The starting design was an antibody Fv directed at an RNA polymerase alpha subunit C-terminal domain-containing protein from Macrococcus. It sat mainly against a helical stretch of the target. Every structure and outcome here came from computer models of the complex, not from measurement.

Target: MKLEHVSNTLLKQVNKMELPKISKPALRALGSINVKTLEDVTKYSEAELLALHGFGPKAIRILKEVMEEQGLKFKEE

Starting design: VH: QVQLQQSGAELVKPGASVKLSCKASGYTFTSVIMYWVKQRPGQGLEWIGEINPDNGNTNFNEKFKSKATLTVDKSSSTAYMQLSSLTSEDSAVYYCTRGKLGRYWGQGTLVTVSA VL: DIQMTQSPASLSVSVGETVTITCRASENVDDSVAWYQQKQGKSPQLLVYAAANLADGVPSRFSGSGSGTQYSLKINSLQSEDFGSYYCQHKLNGIRTFGGGTKLEIK

Folding the sequences together gives this model.
Amino acid sequence: MKLEHVSNTLLKQVNKMELPKISKPALRALGSINVKTLEDVTKYSEAELLALHGFGPKAIRILKEVMEEQGLKFKEE
Amino acid sequence: QVQLQQSGAELVKPGASVKLSCKASGYTFTSVIMYWVKQRPGQGLEWIGEINPDNGNTNFNEKFKSKATLTVDKSSSTAYMQLSSLTSEDSAVYYCTRGKLGRYWGQGTLVTVSA
Amino acid sequence: DIQMTQSPASLSVSVGETVTITCRASENVDDSVAWYQQKQGKSPQLLVYAAANLADGVPSRFSGSGSGTQYSLKINSLQSEDFGSYYCQHKLNGIRTFGGGTKLEIK
């Protein structure tokens, strides 16, 4: 087995799934519902995220851009 | 890997129309917005408009609303832009780019409008 | 319409220098700003999105900053492959407007 190959694959997945740079309040809001990666964001709808204290239109706009890039979608309303 | 392959250079006469293509591969064509950008020789970039390949909905820079028509062919994963009533002002390189982020661009198509 | 005023229009600099390119929006664009690099004869390549997020694969010597109406792209320790043209772009409210560009040339 190629240990280096597996390691590189895991690192690439983590980097692609990292949350983008958003405000500290928005990061705290996502933390409060245990959202730590872009994949975790798919468990929630846009409306559910916008309802969080500290999470607003700027943060959702940034998430939309990077989610689309990774082929990820928010949960349906 | 995402690729956008654009059609070849065009030499056209004033008053004519031209239809440019952008063939997408390496992703689900219908899930990502396609954008078109103009660059005149020695000048900067101008956004023309966008098309949602899933439903065909478009949004345009007002400057290009009567100049450009955007369409898609889902079966071939190809986006098209038709430019009408060509003038020398339309001589430019035209790019397609996919996604709100702006990471992936086609190689560009040179359109030259010459009498 | 929101205008993007980019400066300088051109720079002549040496490898190893630090460069700052600025972009002023005529109205608040709420960090909806991207930066692109375009090498001669090539398509644009994304460097920065949402004012300060570095795109994947872009060297850490590039950084974006700013808020409101004032935005900057900084290139530390310029490398030979960094010469080319740079463009800012706002993307607020579904409208996309590019700055006029900055041509970065070898001194």

Residues are numbered sequentially along each chain. The heavy chain met the target's acidic E65, E68 and E69 through CDR-H1 and CDR-H3. The light chain paired D30 and D31 with target R61 and K58, paired K91 with E65, covered I62 and V66, and reached K21 in a target loop. Each variant was made from the best design so far, the incumbent, and compared with it.

Heavy-chain S31D changed a CDR-H1 serine that only grazed target E68. The variant was predicted to bind better and became the incumbent. The aspartate formed a salt bridge with target K73, so the gain plausibly came from placing a negative charge within reach of that loop lysine.

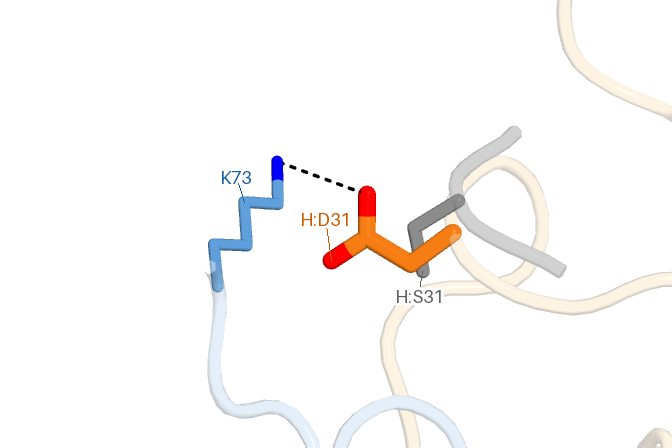
Heavy-chain S31D beside target K73, with the old side chain gray, the new one orange and target residues blue. Only one of the repeated predictions is pictured each time, with dashes for its possible hydrogen bonds; a bond that most other predictions lack is treated as absent in the text.

Heavy-chain L101I altered a CDR-H3 leucine that lay against target E69. Once it was in the sequence, predicted affinity was lower, and leucine stayed. Isoleucine touched target E65, V66 and E69, so wider contact did not explain the result. Its branch close to the backbone may have suited the loop less well.

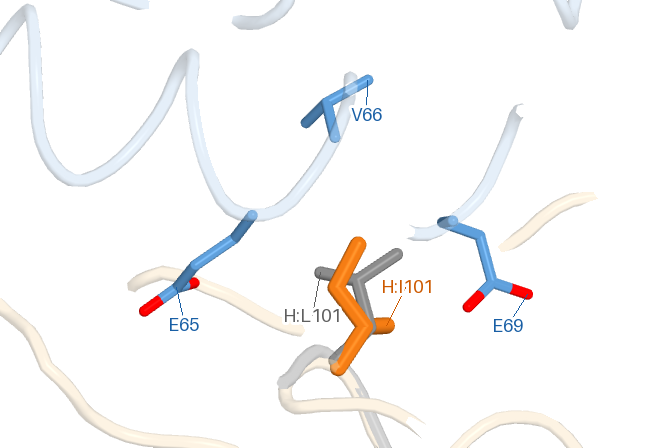
Heavy-chain L101I with target E65, V66 and E69.

Light-chain N53Y replaced a CDR-L2 asparagine that rested on target K21 and hydrogen-bonded to its backbone. The variant behaved as a severely compromised binder in the model and was dropped. It could not be placed reliably, leaving no contacts to interpret. Perhaps the ring could neither fit beside the target loop nor reproduce the amide's bond.

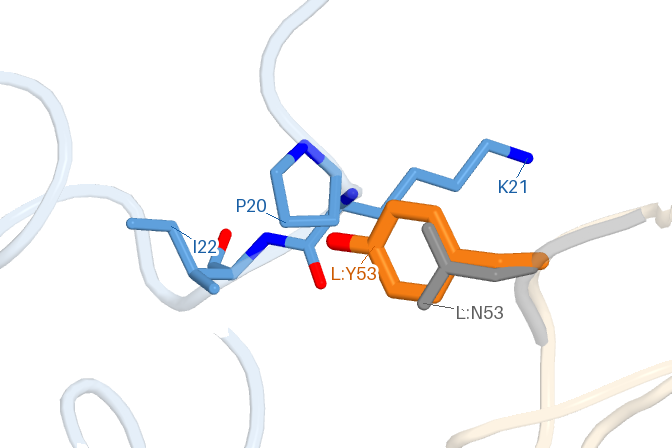
Light-chain N53Y laid onto the earlier design's pose, with target P20, K21 and I22.

Heavy-chain V32L lengthened a CDR-H1 side chain that pressed against target E68. Compared with the incumbent, the variant showed a predicted loss of affinity and was set aside. Leucine still met E68, but the bridge from heavy-chain D31 to target K73 disappeared. The extra bulk may have nudged the loop out of position.

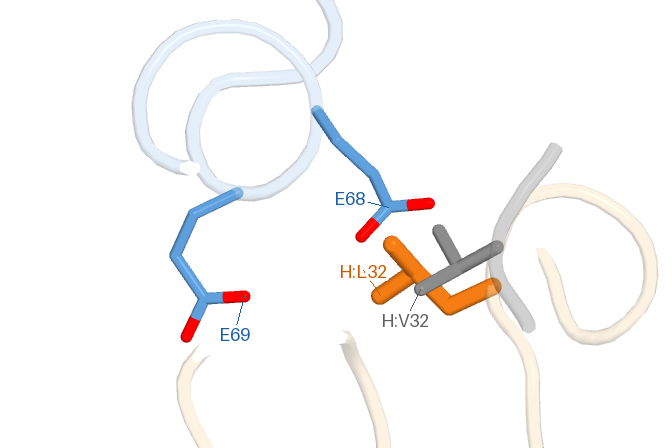
Heavy-chain V32L with target E68 and E69.

Light-chain S32A removed a CDR-L1 hydroxyl that had hydrogen-bonded to target R61 at the start but hardly reached it in the incumbent. This variant was expected to bind better and was carried forward. Alanine settled against R61. Arginine has a nonpolar stem, and a methyl group probably suited it better than an underused hydroxyl.

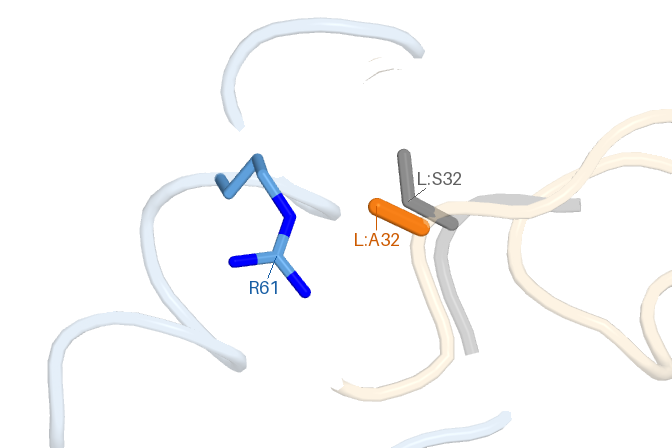
Light-chain S32A with target R61.

Heavy-chain Y104N exchanged a CDR-H3 ring lying on target E69 for a short amide. With it in place, computed affinity fell, so tyrosine was retained. Asparagine made no lasting target contact. Heavy-chain R98 and R103 found new bonds to E69, and L101 met target E65, but these apparently could not make up for the ring.

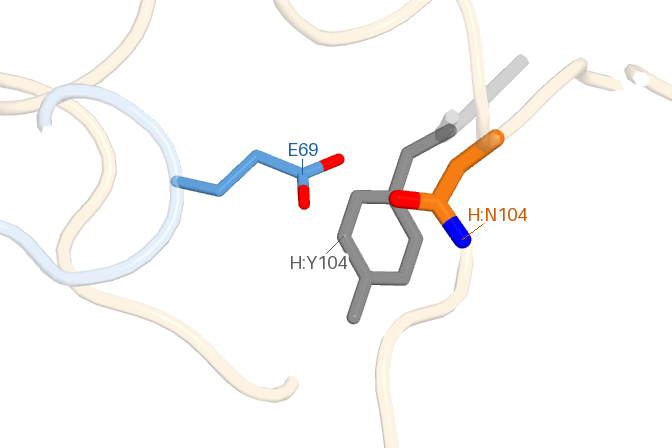
Heavy-chain Y104N with target E69.

Heavy-chain V32S put a small polar residue where valine touched target E68. The variant behaved as an improved binder in the model and became the incumbent. Serine kept that contact, while heavy-chain R98 gained a hydrogen bond to the E69 backbone and R103 a salt bridge with E69. Heavy-chain K100 lost its bridge to E68, and L101 left E69. Taken with V32L, this suggested that less bulk here let the loops settle more favorably.

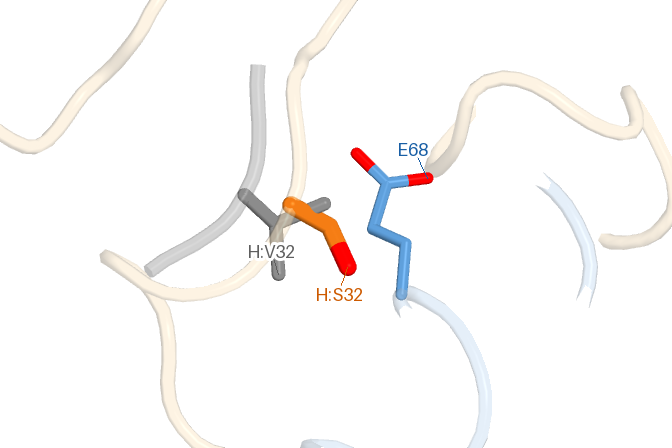
Heavy-chain V32S with target E68.

Light-chain N53T substituted a shorter polar residue for the asparagine bonded to the backbone of target K21. Relative to the incumbent, it showed a computed loss of affinity and was not kept. Threonine scarcely reached K21; elsewhere, heavy-chain L101 regained target E69 as Y104 lost it. Polarity alone seemed insufficient without asparagine's reach and geometry.

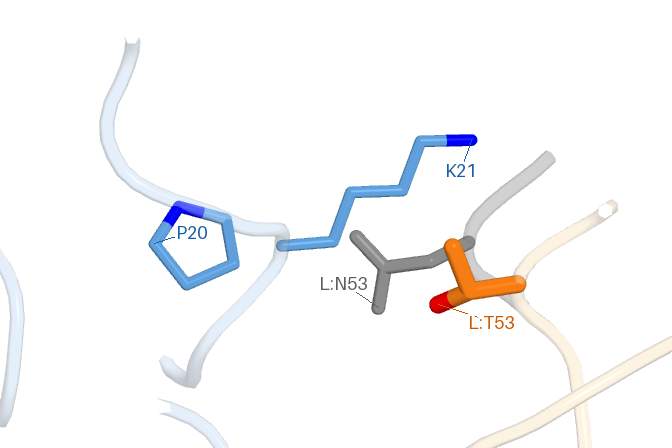
Light-chain N53T with target P20 and K21.

Light-chain A52F enlarged a CDR-L2 residue that just brushed target K21. The variant was predicted to bind about equally, and alanine remained. The ring likewise made little contact, although light-chain D30 gained a salt bridge with target K58. Position 52 probably lay too far toward the edge for its size to matter.

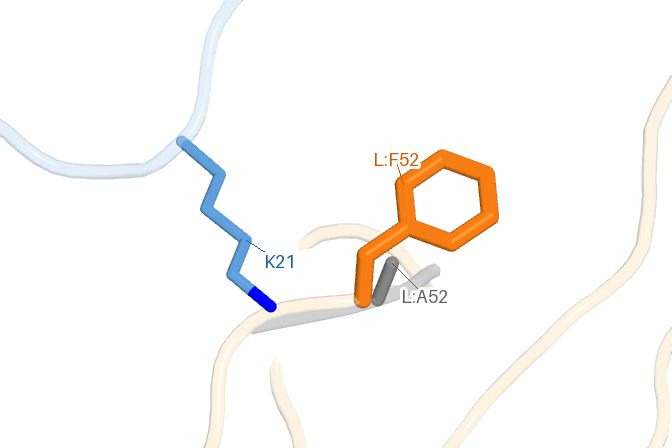
Light-chain A52F with target K21.

Light-chain Y49F took the hydroxyl off a framework tyrosine that covered target V66. After this replacement, modelled affinity was essentially unchanged, and the incumbent stood. Phenylalanine covered V66 too, suggesting that the ring supplied the useful hydrophobic contact. Meanwhile, heavy-chain R98 traded its bond to the backbone of target E69 for a salt bridge, and L101 touched E69 again.

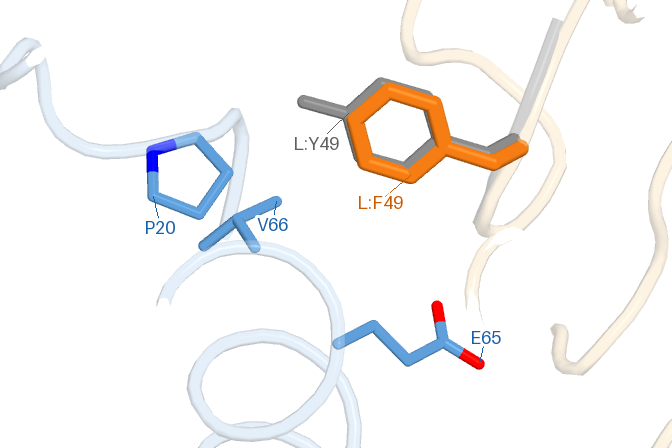
Light-chain Y49F with target P20, E65 and V66.

Light-chain N53W introduced an indole in place of the amide that held target K21. It behaved as a greatly weakened binder in the prediction and was discarded. No trustworthy pose emerged. Together, tyrosine, threonine and tryptophan implied that this site favored asparagine's backbone hydrogen bond and had little room for a ring.

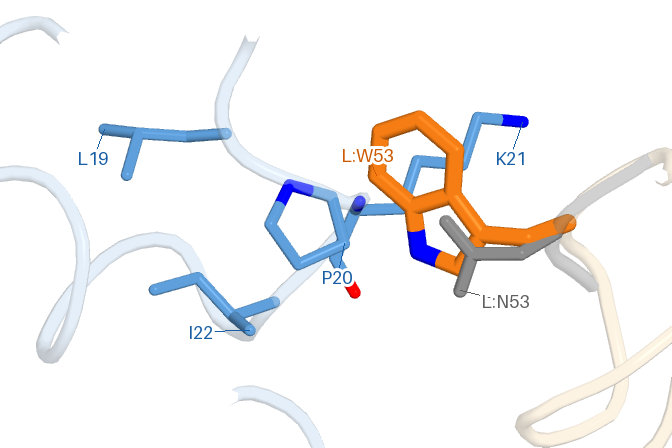
Light-chain N53W laid onto the earlier design's pose, with target L19, P20, K21 and I22.

Heavy-chain L101F made an aromatic residue of the leucine, which now rested on target E65. Against the incumbent, the variant showed a large predicted loss of affinity and was rejected. The model found no dependable placement. Since isoleucine had also fared worse, the site seemed to select for leucine's shape beyond simple hydrophobicity.

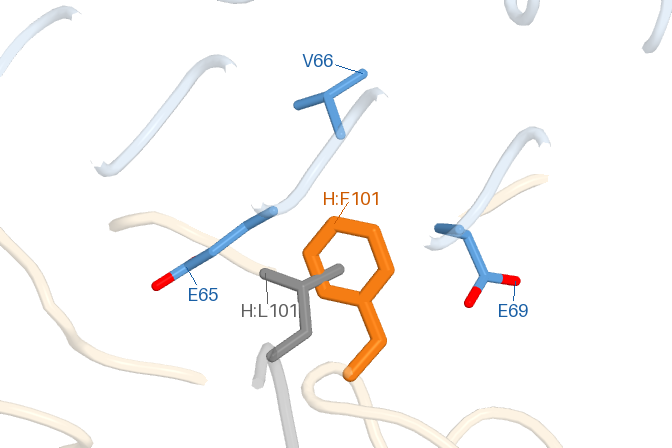
Heavy-chain L101F with target E65, V66 and E69.

Heavy-chain G99R added a long cationic side chain to a CDR-H3 glycine in faint contact with target E68. The variant was expected to bind far worse, so glycine stayed. Its pose was too uncertain to read. Despite the nearby acids, arginine may have crowded the interface or disturbed a backbone conformation that needed glycine.

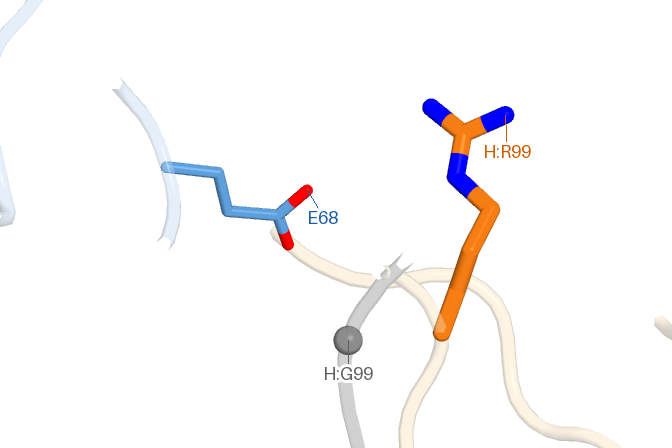
Heavy-chain G99R with target E68.

Heavy-chain K100Q neutralized a CDR-H3 lysine that lay along target E65 and E68 and shared a backbone hydrogen bond with E68. With glutamine there, predicted affinity was lower, and lysine was kept. The new residue only skimmed target E69 and Q70. Lysine's length and positive charge probably both helped seat the loop on this acidic patch.

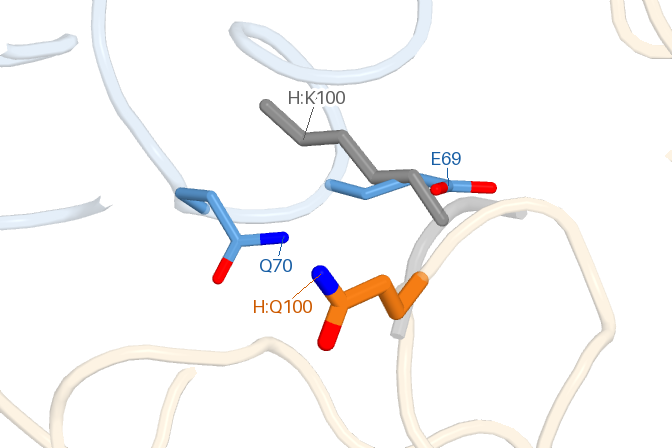
Heavy-chain K100Q with target E69 and Q70, the old binder laid onto the new pose.

Light-chain D30E extended a CDR-L1 aspartate that touched target K58 and held R61 by a salt bridge and a backbone hydrogen bond. The variant behaved as roughly the incumbent's equal in the model and was not adopted. Glutamate kept only the backbone bond. That bond and the retained charge may have sufficed, though the contacts left the tie unexplained.

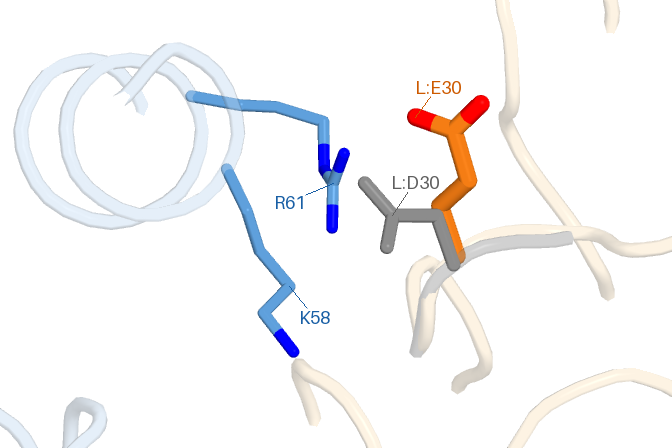
Light-chain D30E with target K58 and R61.

The best design overall carried heavy-chain S31D/V32S and light-chain S32A. It was predicted to bind far better than the start, with a confidently modelled interface.

Final design: VH: QVQLQQSGAELVKPGASVKLSCKASGYTFTDSIMYWVKQRPGQGLEWIGEINPDNGNTNFNEKFKSKATLTVDKSSSTAYMQLSSLTSEDSAVYYCTRGKLGRYWGQGTLVTVSA VL: DIQMTQSPASLSVSVGETVTITCRASENVDDAVAWYQQKQGKSPQLLVYAAANLADGVPSRFSGSGSGTQYSLKINSLQSEDFGSYYCQHKLNGIRTFGGGTKLEIK

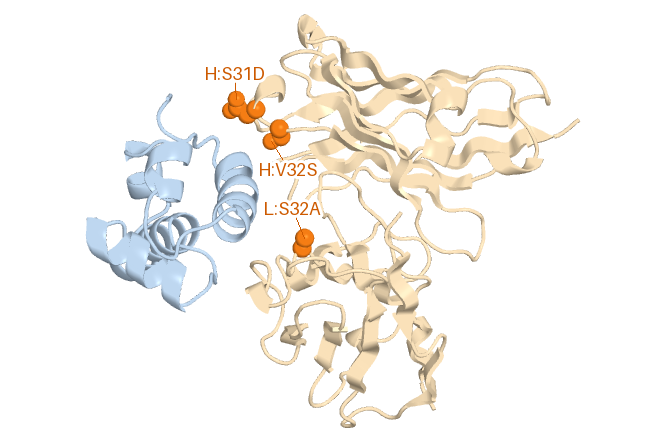
The whole final complex, with the target pale blue, the binder pale orange and side chains that differ from the start as orange spheres.

The predictions favored a binder that matched the target's charge pattern. Facing target E65, E68 and E69, they favored heavy-chain K100, L101 and Y104, with a small serine at position 32. Heavy-chain I33, R98 and R103 and light-chain K91 also held this patch, but were never varied. Aspartate was preferred over serine at heavy-chain 31, although its bridge to target K73 was absent from the final model.

Facing target K58 and R61, the favored design offered acids at light-chain 30 and 31, with either acid tolerated at 30, and alanine at 32. Target I62 was met by light-chain A50, V66 by an aromatic ring at light-chain 49, and the K21 backbone by light-chain N53.

The predictions argued most strongly against large rings at light-chain 53 or heavy-chain 101, and against arginine at heavy-chain 99. They also disfavored added bulk at heavy-chain 32, isoleucine at 101, giving up the K100 charge or Y104 ring, and threonine at light-chain 53.